Engineer: The target is a LexA family protein from Streptomyces, possibly one domain of it. LexA proteins are best known as repressors of the bacterial response to DNA damage. The starting binder is a nanobody.

Target: MNDFTDRQARILRYLRAWVADHGEPPTVRQLAEGVGLSSPSSAHYQLSRLEACGAVRRTGGRHRSWITC

Starting binder: QVQLVESGGGLVQAGGSLRLSCAASGFTISGEISAWYRQAPGKEREWVAAIMDSGGSTRYADSVKGRFTISRDNAKNTVYLQMNSLKPEDTAVYYCNVLVPEGEGGTENYWGQGTQVTVSA

This is the structural model for those sequences.
Amino acid sequence: MNDFTDRQARILRYLRAWVADHGEPPTVRQLAEGVGLSSPSSAHYQLSRLEACGAVRRTGGRHRSWITC
Amino acid sequence: QVQLVESGGGLVQAGGSLRLSCAASGFTISGEISAWYRQAPGKEREWVAAIMDSGGSTRYADSVKGRFTISRDNAKNTVYLQMNSLKPEDTAVYYCNVLVPEGEGGTENYWGQGTQVTVSA
């Protein structure tokens, strides 16, 4: 059973790849640009849904960011 | 006005069971993602389980899989967490969370005040 849309799956892959490459998660703006979403608000919407279903969690720090669980 | 009220926490011996309830008012939960989180003293709040807005499928953290069951009663506008085979490490404050749409494209997280679960050896 696949509970994720194609867009959500892309977000998860991008988050994992970014952390592997940079040692820290991307900002919401960097995520939106990287997966082709029209705005940071669109990325935040998708991240909120992924967080509620346990696929990502928010990180601490100076900027809001998410990592995969 | 959205309101979430958790209940059902308490003290139970290891191996026992508890059923938590989260009663929602101000919106209909059947169309929303509902989740349970928990926070033990000195630890970060952790996601435990969710019931999805589409089709009602469920997801669980590995640490509770097979022991906990999330469910939803749409007639009562309530989300439940059935906790079986409880262990001392399940001791925490349990929080209900619902993701609610706000305006066009926006969302908001609503949280209950939490209910304490204490599992003694």

Which part of the target is in play?

Analyst: A helical face plus nearby loops. The helices supply S41, S42, Y45, S48, R49, E51, A52 and C53; the loops supply N2, D3, F4, S38, G54 and A55. That mixes an acid (D3), a base (R49), aromatic rings and small residues. Numbering is sequential along each chain, not an antibody scheme. Structures and outcomes alike are computed: each effect is a structure prediction model's judgment of the interface, with no experiment behind it, so whether any design really binds is unknown.

Engineer: Trial 1 pairs M52I with S57R, both in the binder's CDR2. What do M52 and S57 touch beforehand?

Analyst: That can't be said, because the model doesn't place the starting binder reliably. With both edits, predicted binding is improved, and the pair is carried forward. I52 now rests against the target's D3 and C53. R57 forms a salt bridge with D3, lies against it, and hydrogen-bonds to the backbone of N2. Opposite charges plausibly help at R57, but the trial doesn't separate the two edits.

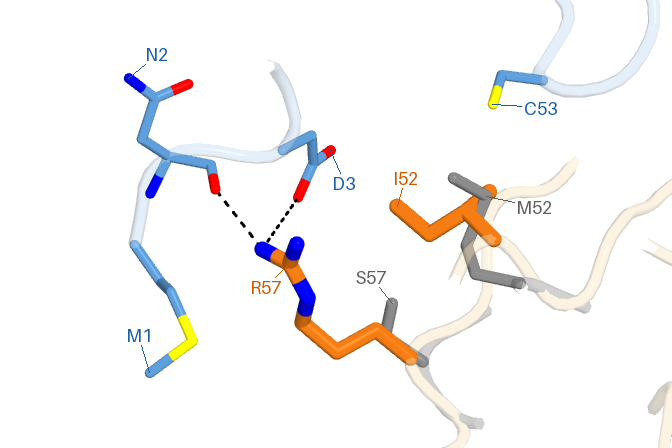
M52I and S57R beside target residues M1, N2, D3 and C53, with old side chains gray, new ones orange and the target's blue. These views use one predicted model apiece and draw its polar contacts as dashes; the description keeps to bonds found in a majority of the models.

Engineer: Trial 2 is I52R. The binder's I52 touches D3 and C53 on the target. Could a second arginine near D3 pay off, or does the greasy contact matter more?

Analyst: Predicted affinity falls sharply, so I52 stays. The model no longer settles on a dependable placement, which leaves no new contacts to read. A likely reason is that a long, charged side chain is a poor replacement for a compact apolar one beside C53, even with an acid nearby.

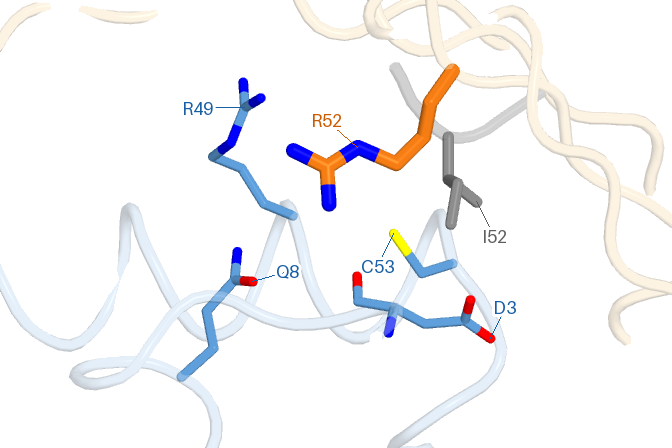
I52R, laid onto the earlier design's pose, near target residues D3, Q8, R49 and C53.

Engineer: Trial 3 is T107M, in CDR3. The binder's T107 sits against the target's Y45. Does a longer, more apolar side chain change anything?

Analyst: Predicted binding is essentially unchanged, and the running best keeps T107. M107 still meets Y45 and also reaches S48. The extra length seems to add contact without adding predicted strength.

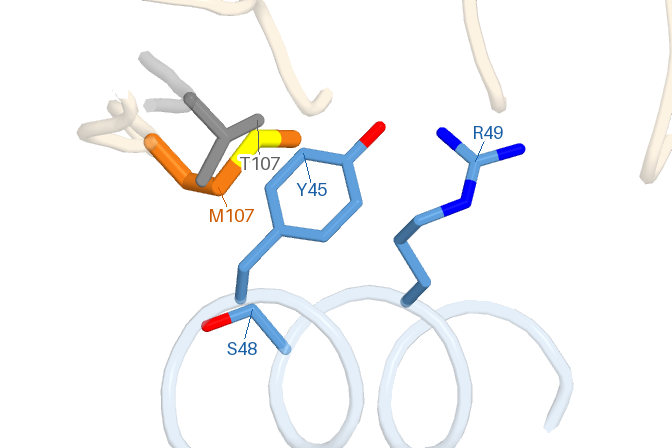
T107M beside target residues Y45, S48 and R49.

Engineer: Trial 4 combines I52L, R59L and G105K. I52 touches the target's D3 and C53. R59, in CDR2, contacts D3 and F4, with a salt bridge to D3 and a hydrogen bond to the backbone of C53. G105, in CDR3, makes only marginal contact with Y45.

Analyst: The triple edit ranks far lower and is dropped. No trustworthy pose remains, so the new side chains can't be assigned contacts. Leucine cannot replace R59's charge, which may explain part of the loss, but the three edits can't be told apart here.

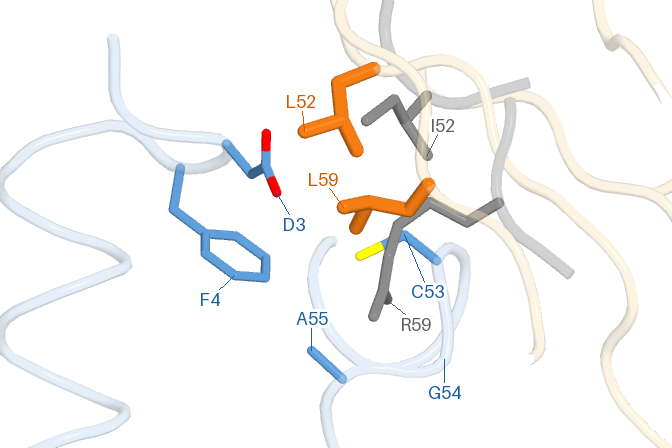
R59L and I52L near target residues D3, F4, C53, G54 and A55.

Engineer: Trial 5 pairs I33L with R59N. I33, in CDR1, lies against the target's R49 and A52; R59 has the D3, F4 and C53 contacts just described. Asparagine is polar but shorter and uncharged. Is that enough?

Analyst: Not in this pairing: predicted binding is strongly reduced, and both original residues stay. Again the binder has no reliable placement. Asparagine can't form R59's salt bridge with D3, a plausible contributor, though I33L may share the blame.

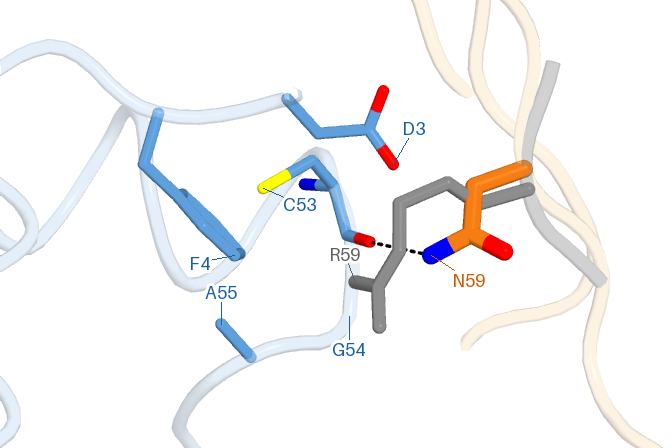
R59N near target residues D3, F4, C53, G54 and A55.

Engineer: Trial 6 is P101D, in CDR3. The binder's P101 has no steady contact with the target. What does an acid do there?

Analyst: Predicted affinity rises, and D101 joins the running best. It forms a salt bridge with the target's R49, and it both hydrogen-bonds to Y45 and lies against it. Pairing an acid with a base is the likely benefit, since proline offers neither charge nor a polar side chain.

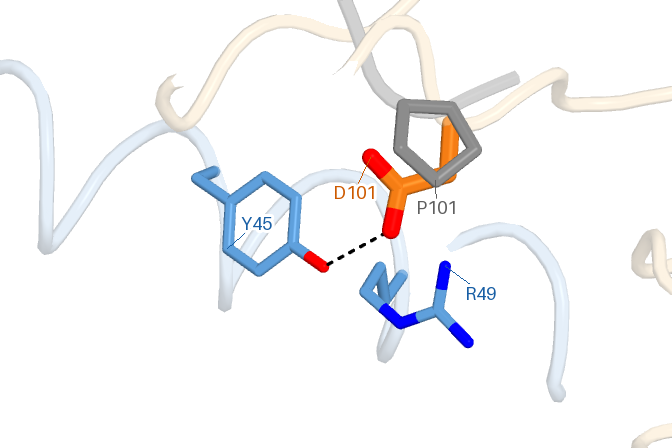
P101D beside target residues Y45 and R49.

Engineer: Trial 7 is G105Y. The binder's G105 makes slight contact with the target's Y45. A tyrosine could reach further, or be too bulky for its surroundings.

Analyst: This version ranks lower, so G105 is kept. Y105 makes no steady contact with the target, and even the slight touch on Y45 is gone. Perhaps the larger side chain isn't accommodated in this version of the loop; the contacts show only that its ring isn't used.

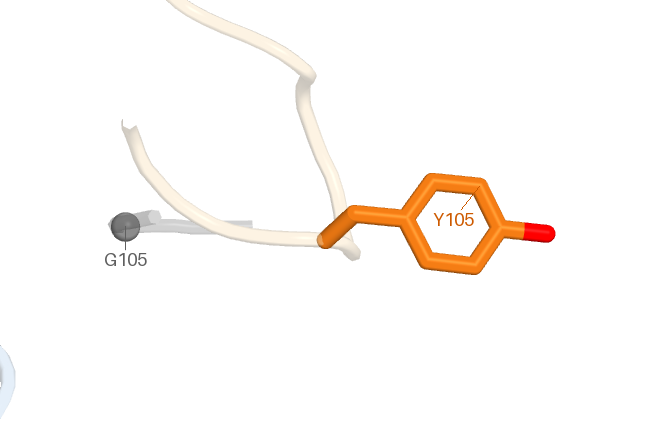
G105Y, with the old binder laid onto the new pose; no target residue is close enough to be drawn.

Engineer: Trial 8 is E104G, next door in CDR3. The binder's E104 has no steady contact with the target. Does removing its side chain matter?

Analyst: Yes, predicted binding is improved, and G104 is carried forward. Yet G104 doesn't touch the target steadily either, so direct contacts don't explain the gain. Losing a negative charge or gaining loop flexibility are both possible reasons, and nothing here decides between them.

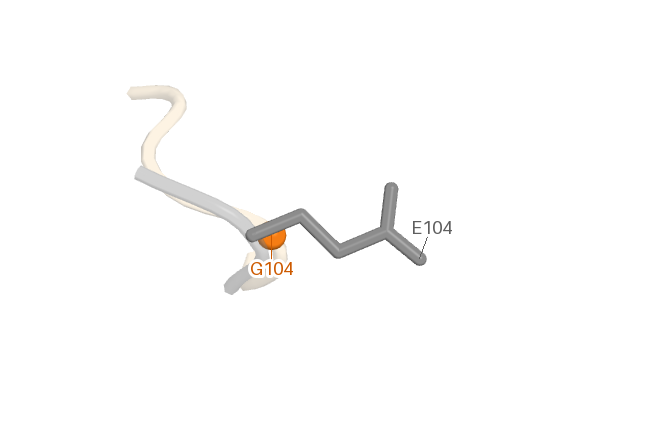
E104G in the binder's loop; no target residue is close enough to be drawn.

Engineer: Trial 9 is N97D, at the start of CDR3. The binder's N97 has no steady target contact. The two side chains are similar in size, but aspartate is charged. Is the position tolerant?

Analyst: The prediction says no: affinity drops steeply, and N97 remains. The pose becomes unreliable. Because N97 wasn't touching the target, the contacts give no explanation; the added charge may upset the binder's own loop.

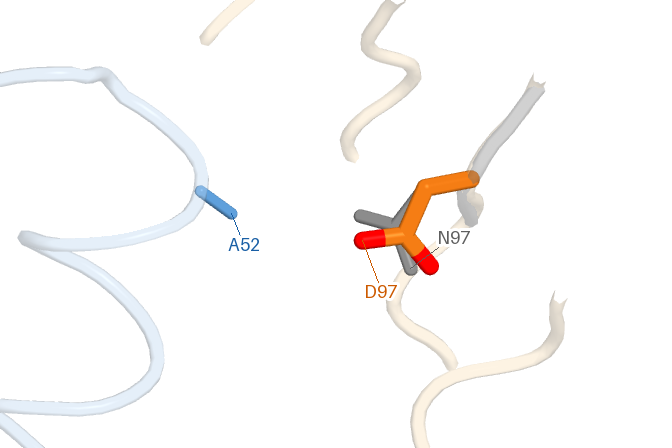
N97D, laid onto the earlier design's pose, near target residue A52.

Engineer: Trial 10 brings together I52K, N97V and L99R. I52 touches the target's D3 and C53, N97 has no steady contact, and L99, in CDR3, sits against S48, R49 and A52.

Analyst: Predicted binding is greatly reduced, and none of the three is kept. There is no dependable pose from which to read new contacts. I52R alone has already failed, so another long, charged residue at 52 is a reasonable suspect, but this trial can't divide the loss.

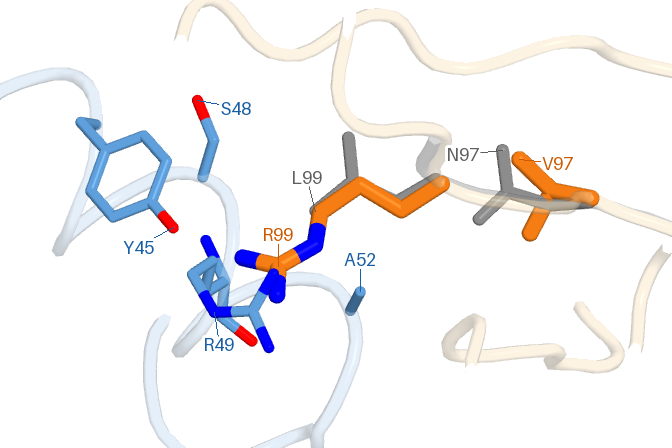
L99R and N97V, laid onto the earlier design's pose, near target residues Y45, S48, R49 and A52.

Engineer: Trial 11 pairs I52L with D101N. I52 touches the target's D3 and C53; D101 has its salt bridge with R49 and its contacts with Y45. Both replacements are close in size to the originals.

Analyst: Even so, the pair ranks far lower and is set aside. This time the pose is readable. L52 keeps C53 but loses D3, while N101 keeps only the hydrogen bond to Y45. Elsewhere, the binder's Y37 gains a hydrogen bond to the backbone of E51, and R59 loses its contact with F4. Asparagine's lack of charge accounts for the missing salt bridge, but not necessarily for the whole drop.

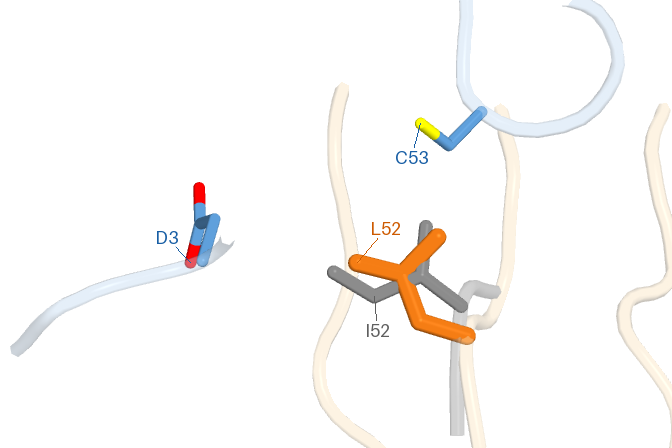
I52L beside target residues D3 and C53.

Engineer: Trial 12 is L99F. The binder's L99 lies against the target's S48, R49 and A52. An aromatic ring offers more surface but needs more room.

Analyst: Predicted affinity is much lower, and L99 stays. F99 keeps all three contacts and adds Y45. The binder's E32 gains a salt bridge with R49, A35 meets A52, and Y37 meets E51. Against that, R59 no longer lies against D3 or F4, and D101 loses its hydrogen bond to Y45. The bulkier ring may shift the binder, trading valuable contacts for less useful ones.

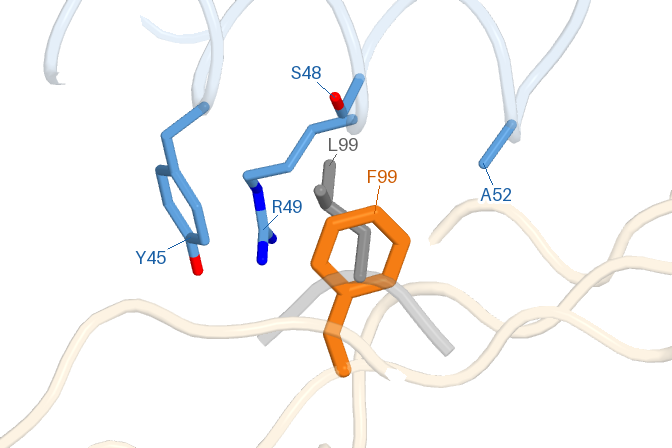
L99F, with the old binder laid onto the new pose, near target residues Y45, S48, R49 and A52.

Engineer: Trial 13 is L99R on its own. L99 still has the same three target neighbors: S48, R49 and A52. What does a positive charge do there?

Analyst: Predicted binding collapses, and the running best is unchanged. The model finds no placement it can stand behind. Putting a positive side chain near the target's R49 invites repulsion, a plausible reason for the loss.

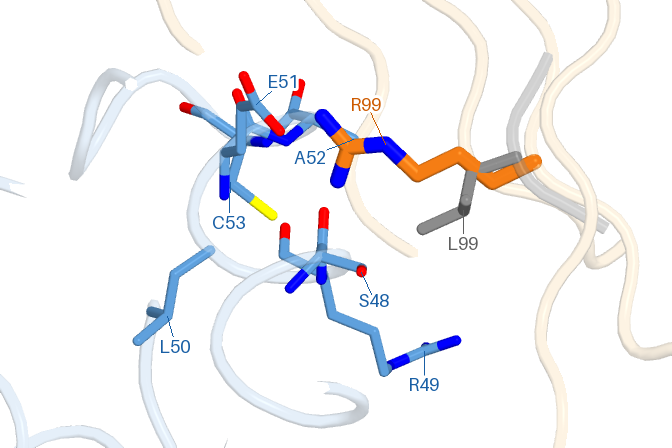
L99R, laid onto the earlier design's pose, near target residues S48, R49, L50, E51, A52 and C53.

Engineer: Trial 14 combines S54A, in CDR2, with E102L and G105Y, in CDR3. S54 and E102 have no steady target contact, and G105 has only a faint one with Y45. G105Y alone ranked lower in trial 7, before E104G was present.

Analyst: Here the combination ranks higher, and all three edits are carried forward. Y105 now lies against the target's S41, S42 and Y45, while A54 and L102 still make no steady contact. The tyrosine's added aromatic surface is a plausible source of the gain, but the other two edits may help or even be needed.

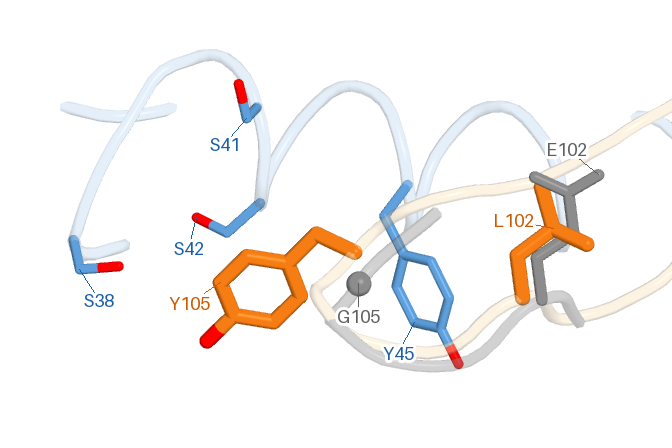
G105Y and E102L near target residues S38, S41, S42 and Y45.

Engineer: Trial 15 changes R57H, R59F and L99M together. R57 holds the target's D3 and the backbone of N2. R59 holds D3 and the backbone of C53, and also touches F4 and C53. L99 covers S48, R49 and A52.

Analyst: Predicted affinity is far lower, so all three originals stay. The pose can no longer be trusted. Phenylalanine at 59 has no charge to offer D3, which probably hurts, but the separate effects of R57H and L99M remain unknown.

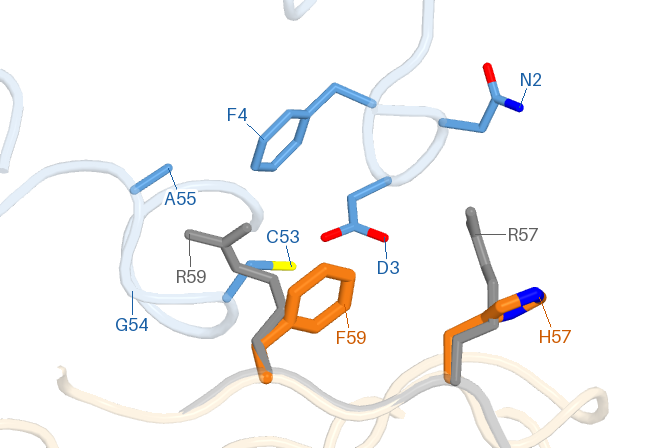
R59F and R57H, laid onto the earlier design's pose, near target residues N2, D3, F4, C53, G54 and A55.

Engineer: Trial 16 is Y105F. The binder's Y105 lies against the target's S41, S42 and Y45. This edit removes only the hydroxyl. Does it count?

Analyst: Hardly: predicted binding is about the same, and Y105 remains in the running best. F105 keeps S42 and Y45 but loses S41. That suggests the aromatic ring matters more than the hydroxyl.

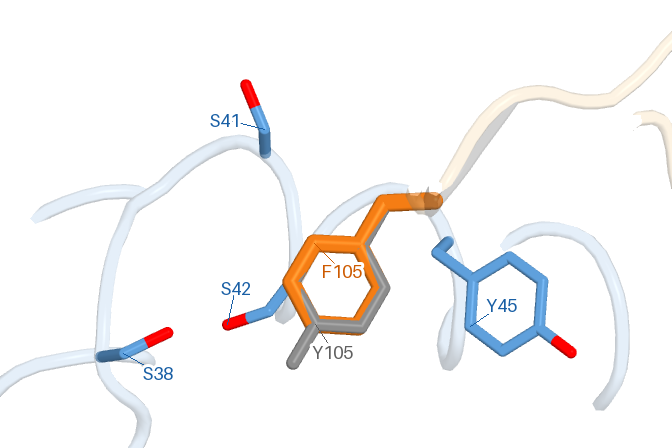
Y105F beside target residues S38, S41, S42 and Y45.

Engineer: Trial 17 is R59Y, alone. The binder's R59 touches the target's D3, F4 and C53, with the salt bridge to D3 and the hydrogen bond to C53's backbone. Tyrosine is large and can still hydrogen-bond. Can it stand in?

Analyst: It can't, by this prediction: the edit ranks far lower and R59 is retained. No reliable pose survives. With no other edit involved, the loss of arginine's positive charge opposite D3 is the simplest inference.

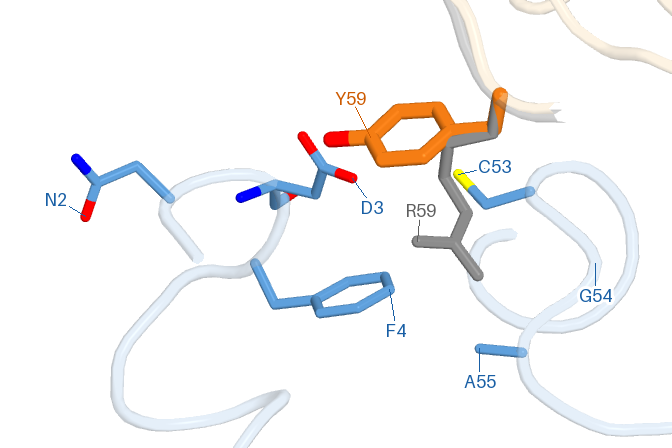
R59Y, laid onto the earlier design's pose, near target residues N2, D3, F4, C53, G54 and A55.

Engineer: Trial 18 is R57L, also alone. The binder's R57 pairs with the target's D3 and hydrogen-bonds to the backbone of N2. Does R59 cover for it?

Analyst: Apparently not, since predicted binding is severely reduced and R57 stays. The placement is again unreliable. Leucine can supply neither the charge for D3 nor the side-chain hydrogen bond to N2, which likely explains much of the loss.

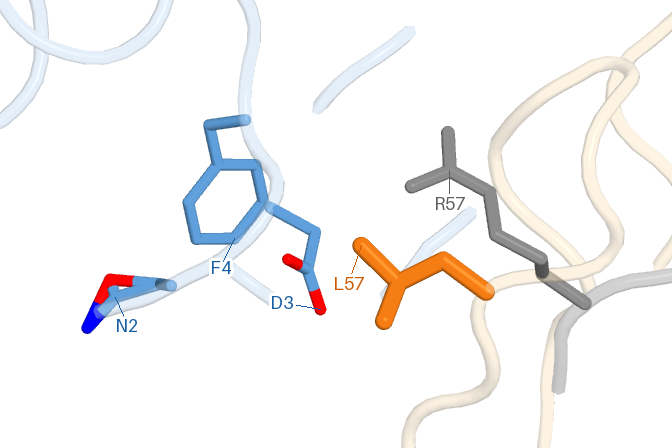
R57L near target residues N2, D3 and F4.

Engineer: Which design is best overall?

Analyst: The one standing after trial 14, with M52I, S54A, S57R, P101D, E102L, E104G and G105Y. It ranks far higher than the start, and its interface is predicted with confidence.

Final binder: QVQLVESGGGLVQAGGSLRLSCAASGFTISGEISAWYRQAPGKEREWVAAIIDAGGRTRYADSVKGRFTISRDNAKNTVYLQMNSLKPEDTAVYYCNVLVDLGGYGTENYWGQGTQVTVSA

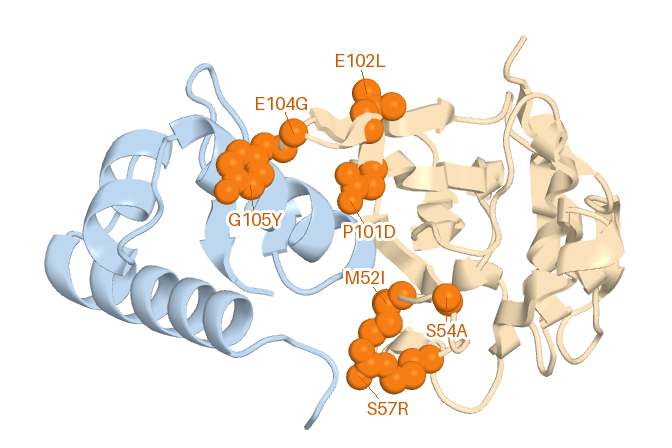
The whole final complex, target pale blue and binder pale orange, with the side chains that differ from the start as orange spheres.

Engineer: What does this target want from a binder?

Analyst: The predictions favor two arginines, R57 and R59, around the target's D3. Leucine at 57 and tyrosine at 59 each fail alone, so uncharged replacements are best avoided. At the center, they favor compact apolar residues: I52 against D3 and C53, L99 against S48, R49 and A52. Arginine fails alone at both, and phenylalanine fails at 99. I33 also belongs to this apolar patch, contacting R49, A52 and C53, but I33L was tried only alongside R59N. The framework's W47 adds contacts with C53 and G54 and a hydrogen bond to A52's backbone.

Toward Y45, an acid at 101 suits R49, and an aromatic ring at 105 can cover S41, S42 and Y45. That ring's benefit appears only in company with S54A and E102L, after E104G. T107 also touches Y45 but tolerates methionine. Finally, lack of contact doesn't make a position free to change: E104G helps and N97D hurts, though neither residue steadily touches the target.